Side-chain replacements in a minibinder against a Micrococcales Xre/MbcA/ParS-like protein

An arginine on a surface loop marked the polar edge of the site studied here, beside a hydrophobic patch of leucines and isoleucine. The target was an antitoxin Xre/MbcA/ParS-like toxin-binding domain-containing protein from Micrococcales, possibly represented by a single domain, and the binder was a 65-residue miniprotein. All structures and outcomes below were computed, and no affinity was measured.

Target sequence: MTRLTSTGQHASTARMDSHQIAAEMVGALGPTLVAAMTGSKDRKLPSKWARPDGPTPSTDFLRRLQFGHRTWKRIEGEEGAHVARQWFIGGNPLLGEVTPLTAIREDRLREVSVALDGFLSSAADV

Starting binder sequence: MSAAADIIDAIMRIIRRIMRALFEFFLRRDDDDELGDIFEIVYDLYRRFSRFRRRWRRRRRRRRR

Folding the sequences together gives this model.
Amino acid sequence: MTRLTSTGQHASTARMDSHQIAAEMVGALGPTLVAAMTGSKDRKLPSKWARPDGPTPSTDFLRRLQFGHRTWKRIEGEEGAHVARQWFIGGNPLLGEVTPLTAIREDRLREVSVALDGFLSSAADV
Amino acid sequence: MSAAADIIDAIMRIIRRIMRALFEFFLRRDDDDELGDIFEIVYDLYRRFSRFRRRWRRRRRRRRR
């Protein structure tokens, strides 16, 4: 009896679609910065990822896209799109004056999380 | 020696400024393939100089022991 396993399979697909994540990041930063953030040398690839019927990002690209997307949503939600864009491309002292966008490209994700938490906690301060 | 450290640091600052200027340009959604190629060259130089600077700092610390 396998009727209930179909329901479990549908629940496991509740994760956000990688093509949707790419589309939101391209809308936020533009395709050239998304390519730089992921390390893709093909600057047309992020727009292809953004299409529902486009190629799926490979593992390293997807990891950086997903992290960048979570980071973007946190900052944009707290500070707005303009501040979020400037934070991504601004040199960060917690990253050795490297930008968060470049640090994501280098898989320095824990360091970026620490920098993000520091930035947002000053906004949440009483 | 101190002049060499200042020059290395100045080069790193210039490279970071160029990368920042390219990022600002790309935020305006100018998808210029030539500037994208320039960013990749500048990023490669950044990586090379960053590695050189770390090696140079290790040698300086060793001599101070």

In the starting model, the binder's first helix laid Phe23, Phe26 and Leu27 on the patch around target Leu33 and Ile89. Its second helix paired Asp33 and Asp37 with the loop arginine, target Arg43, and Glu40 with target Arg105. Each variant was made from, and compared with, the best design at that point, termed the parent sequence.

As far as predicted binding went, Tyr43→Leu in the second helix was highly detrimental. The binder's tyrosine had rested against target Thr102, Arg105 and Glu106 and hydrogen-bonded to Glu106, whereas the variant could not be placed reliably. Leucine has neither ring nor hydroxyl, and probably suited this polar surface poorly.

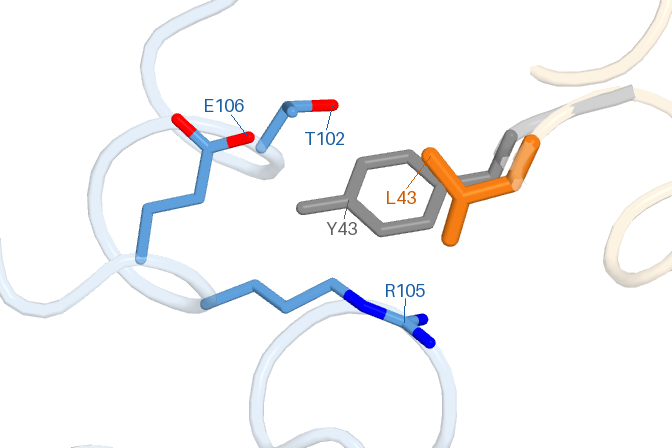
Tyr43→Leu, overlaid on the parent's pose near target Thr102, Arg105 and Glu106, with the old side chain gray, the new one orange and target residues blue. Throughout, dashed lines are the polar contacts of just the one model drawn; the text follows the consensus of the predictions, so the two can differ.

The Glu24→Gln variant, altered in the first helix, looked like an improvement in the prediction. Glutamine kept the contact with target Ile89 and added a hydrogen bond to target Gln86, while binder Arg20 gained a contact with target Thr99. A neutral amide can donate hydrogen bonds and is easier to shield from water than a carboxylate, which may explain the gain. This variant became the parent sequence.

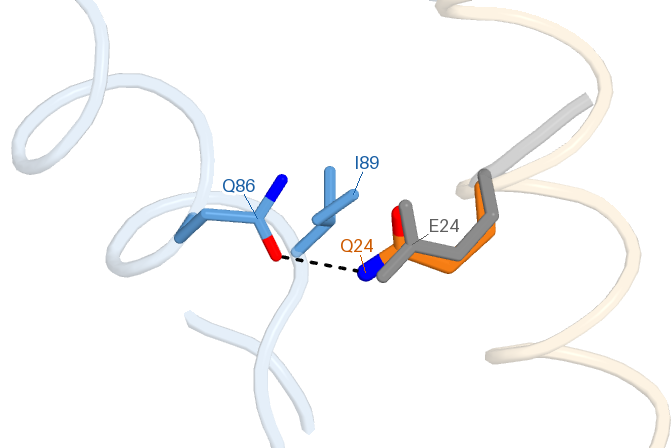
Glu24→Gln with target Gln86 and Ile89.

For Phe23→His, the computed verdict was no appreciable difference. Histidine retained the contacts with target Leu33, Ile89, Thr99 and Leu101 and formed a hydrogen bond to Thr99, although binder Arg20 left target Gly90. The new bond may have offset the cost of a more polar ring in a hydrophobic setting. The parent sequence was retained.

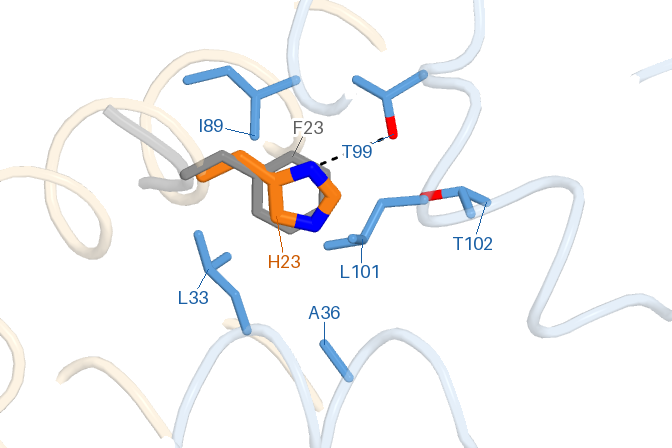
Phe23→His among target Leu33, Ala36, Ile89, Thr99, Leu101 and Thr102.

Where Phe26→Asn was made in the first helix, predicted affinity fell. Both side chains touched target Thr32 and Leu33, so a change of partners did not account for the loss. A small polar amide presumably covered the leucine less effectively than a phenyl ring, and Phe26 was kept.

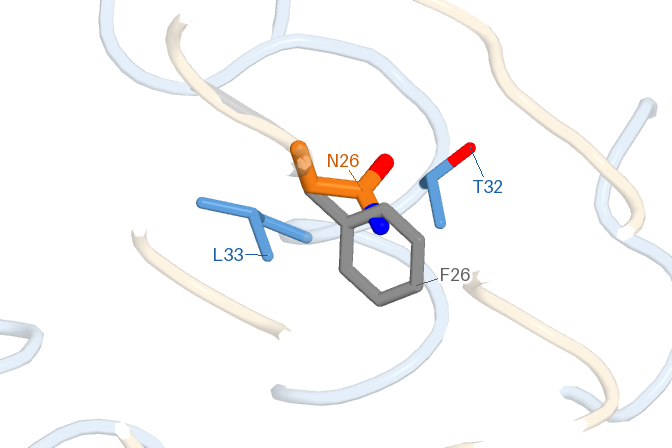
Phe26→Asn against target Thr32 and Leu33.

According to the prediction, Leu27→Val left the binder about as good at holding the target. The shorter side chain no longer reached target Leu33 but still met Arg85 and Ile89. The remaining aliphatic contact apparently sufficed, but without a gain the replacement was not carried forward.

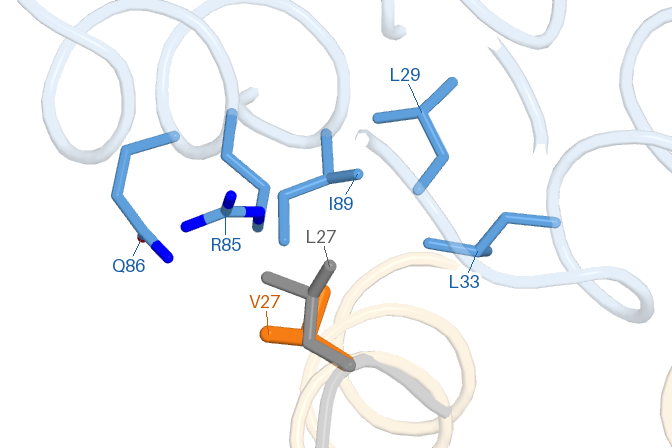
Leu27→Val near target Leu29, Leu33, Arg85, Gln86 and Ile89.

Tyr43→Leu, now made in the Gln24 background, greatly weakened predicted binding. The tyrosine's packing and its bond to target Glu106 again gave way to a model with no dependable placement. The gain from the first helix evidently could not compensate, and the tyrosine stayed.

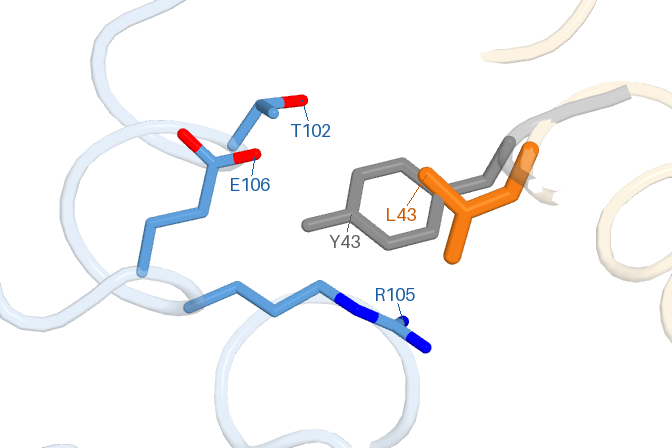
Tyr43→Leu, overlaid on the parent's pose beside target Thr102, Arg105 and Glu106.

In terms of modelled binding, Arg20→Ile in the first helix was essentially neutral. Arginine had touched target Gly90 and Thr99, and isoleucine kept only the latter. This suggested that the positive charge contributed little in this background. The parent sequence was unchanged.

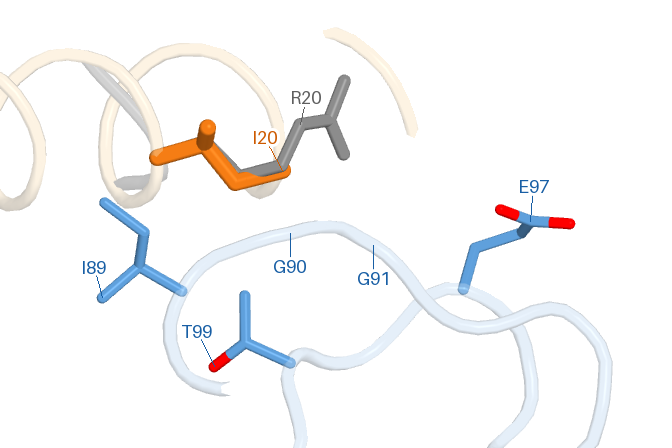
Arg20→Ile near target Ile89, Gly90, Gly91, Glu97 and Thr99.

The variant combining Phe23→Ser and Tyr43→Asp looked like a large step backward in the calculation, and yielded no trustworthy complex. Serine would leave much of the patch around target Leu33 and Ile89 uncovered, while aspartate would bring negative charge near target Glu106. Either could have been responsible, and neither was adopted.

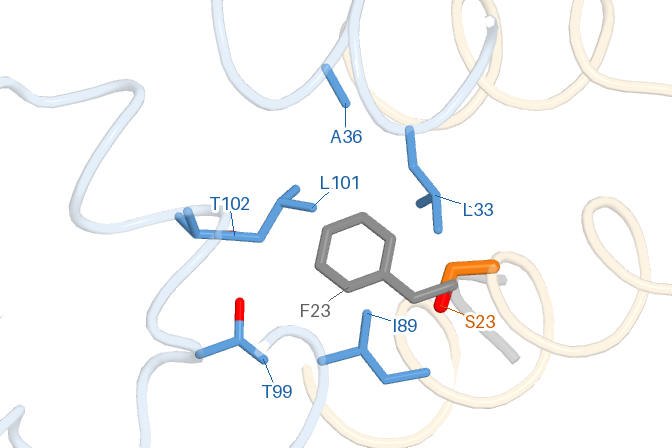
Phe23→Ser, overlaid on the parent's pose among target Leu33, Ala36, Ile89, Thr99, Leu101 and Thr102.

For Leu27→Phe, the predicted verdict was far worse. Leucine had fitted among target Leu33, Arg85 and Ile89, but with phenylalanine the binder's position became uncertain. Since valine had been tolerated, the likely problem was a rigid ring too bulky for the space. Leu27 was retained.

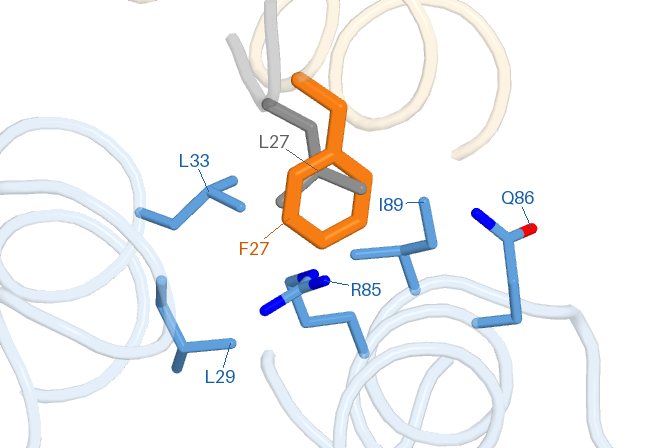
Leu27→Phe near target Leu29, Leu33, Arg85, Gln86 and Ile89.

With Gln24→Pro, expected affinity dropped steeply. The glutamine had bonded to target Gln86 and lain against Ile89, whereas no reliable binding mode emerged with proline. Lacking a backbone amide hydrogen, proline may also have distorted the helix between binder Phe23 and Leu27. The variant was discarded.

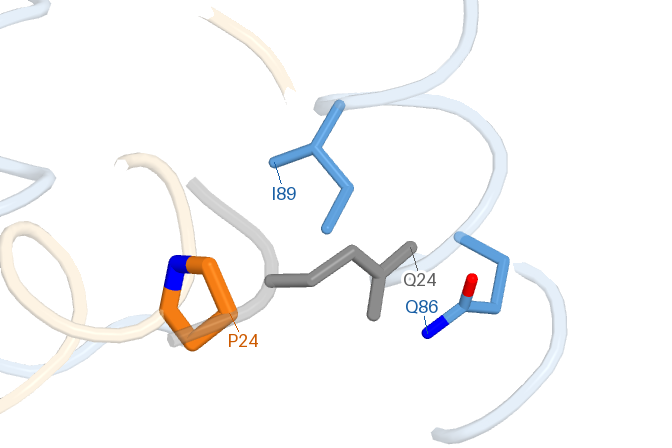
Gln24→Pro, overlaid on the parent's pose beside target Gln86 and Ile89.

The prediction indicated that Gln24→Glu together with Asp30→Leu made the binder much worse at holding the target, with no well-defined complex. Gln24 had bonded to target Gln86, and Asp30, in the loop between the binder's helices, had touched target Pro31. Because the starting design had docked with Glu24, suspicion fell chiefly on the loop replacement, where aspartate may have stabilized the turn. Neither was kept.

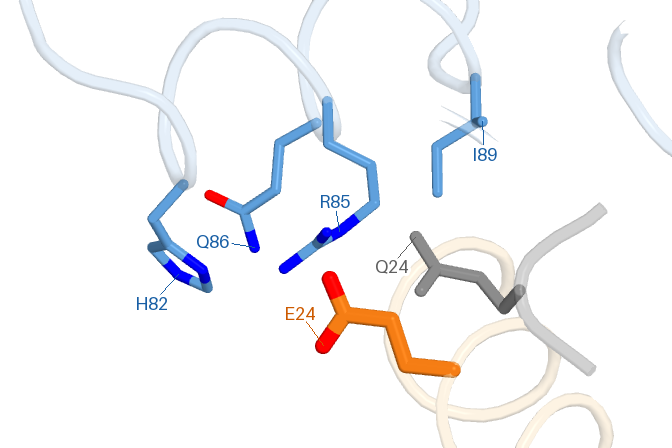
Gln24→Glu near target His82, Arg85, Gln86 and Ile89.

Asp33→Glu paired with Tyr43→Phe weakened predicted binding. Binder Glu33 preserved a backbone hydrogen bond to target Arg43 and added a salt bridge to target Lys44, and binder Asp30 gained a backbone hydrogen bond to target Thr32. Phenylalanine kept the tyrosine's packing but could not bond to target Glu106. The missing hydroxyl was a plausible cause, although this variant alone could not establish it. The parent sequence stood.

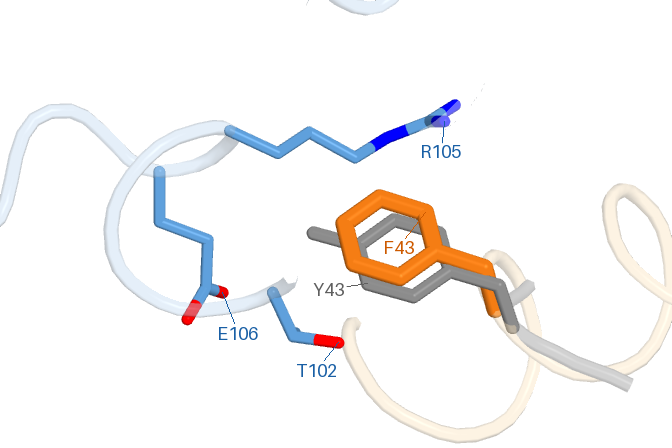
Tyr43→Phe with target Thr102, Arg105 and Glu106.

As far as computed binding was concerned, Asp33→Glu alone was neutral, and it was not adopted. The bond to target Arg43 persisted and the salt bridge to Lys44 reappeared, perhaps too exposed to water to add much. The preceding loss therefore most likely arose from removing the hydroxyl of binder Tyr43.

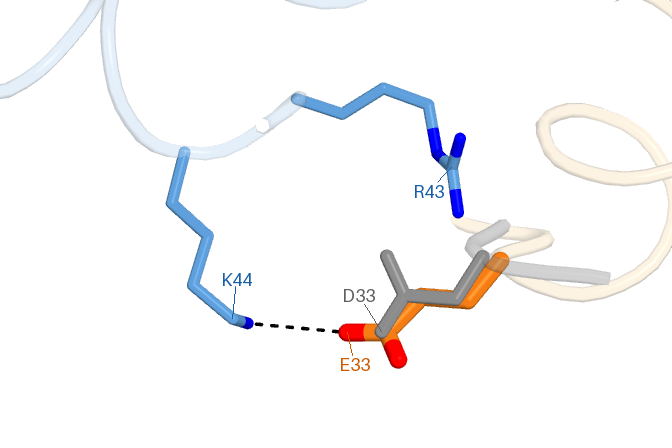
Asp33→Glu with target Arg43 and Lys44.

The variant carrying Phe23→Met and Gly36→Ala appeared, in the model, to be a step forward. Methionine kept target Leu33, Ile89 and Thr99 but lost Leu101. In the second helix, alanine grazed target Thr32 as well as Arg43, which glycine had only brushed, and binder Asp30 gained a salt bridge to that arginine. Flexible methionine may have conformed to the patch, and alanine may have steadied the helix, but their contributions could not be separated. Both entered the parent sequence.

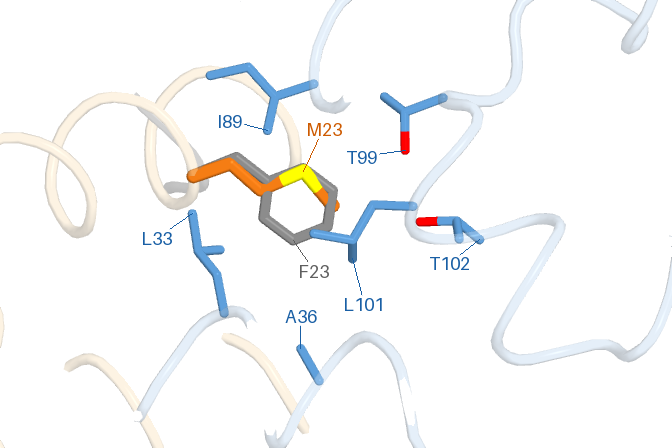
Phe23→Met among target Leu33, Ala36, Ile89, Thr99, Leu101 and Thr102.

For Arg16→Met in the first helix, the computed verdict was better. Arginine had lain against target Glu97, whereas methionine only skimmed Gly96, Glu97 and Val98. Binder Arg20 gained a hydrogen bond to the backbone of target Glu97, and target Arg43 acquired a contact with binder Asp33 and a salt bridge to Asp37 while losing the one to Asp30. The benefit may thus have come indirectly, through a small reseating of the binder. Met16 was carried forward.

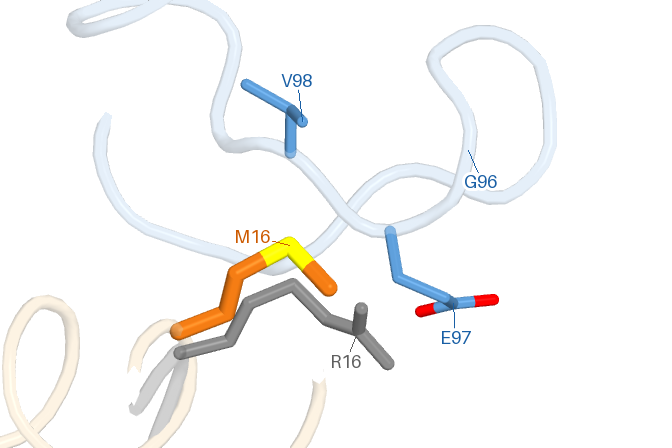
Arg16→Met near target Gly96, Glu97 and Val98.

Where Gln24→Arg and Tyr43→Leu were made together, predicted affinity fell sharply. Arg24 still touched target Ile89, but leucine lost the bond to target Glu106 and made only marginal contact with target Ala36 and Arg105. Binder Phe39 gained a contact with target Leu33, while binder Arg47 came close to the like-charged Arg105. The earlier single replacements implicated leucine, leaving the effect of Arg24 unresolved. Neither was retained.

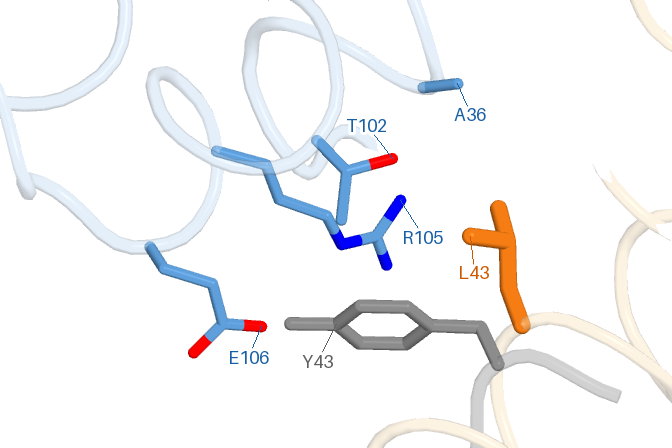
Tyr43→Leu near target Ala36, Thr102, Arg105 and Glu106.

According to the prediction, Met23→Ile with Arg47→Asn left the binder far less able to hold the target, and no credible placement was found. Methionine had covered target Leu33, Ile89 and Thr99, and Arg47, in the second helix, had formed a salt bridge with target Glu106. Branching near the backbone may have fitted the patch badly, and asparagine could not supply the charge, but the two effects were confounded. The variant was set aside.

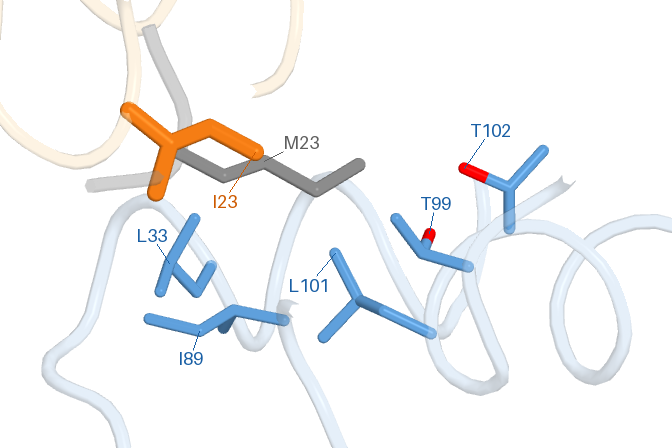
Met23→Ile among target Leu33, Ile89, Thr99, Leu101 and Thr102.

The best design overall carried Arg16→Met, Phe23→Met, Glu24→Gln and Gly36→Ala. It was predicted to bind far better than the starting design, with a confidently modelled interface.

Final binder sequence: MSAAADIIDAIMRIIMRIMRALMQFFLRRDDDDELADIFEIVYDLYRRFSRFRRRWRRRRRRRRR

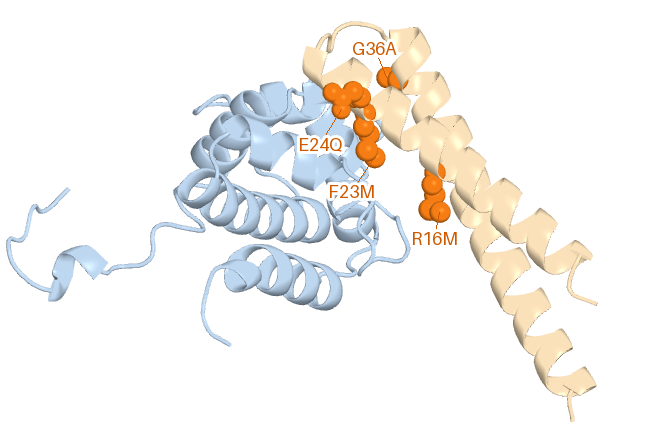
The final complex, with the target pale blue, the binder pale orange and side chains differing from the start as orange spheres.

Taken together, the predictions favored covering target Leu33 and Ile89 with methionine or an aromatic ring at binder position 23, a large hydrophobic residue at 26 and a modest aliphatic one at 27. Glutamine was preferred to glutamate at 24, although its bond to target Gln86 was absent from the final model. Methionine was preferred to arginine at 16, and alanine at 36 was favored in combination with Met23. On the polar side, the models favored tyrosine at binder position 43, with both its ring and its hydroxyl directed toward target Arg105 and Glu106. The best model also paired binder Asp33 and Asp37 with target Arg43, Glu40 with target Lys41 and Arg105, and Arg47 with target Glu106, though the individual worth of these pairs was not established. The predictions argued against replacing the tyrosine, and against asparagine at 26, phenylalanine at 27, proline at 24 and, probably, leucine at loop position 30.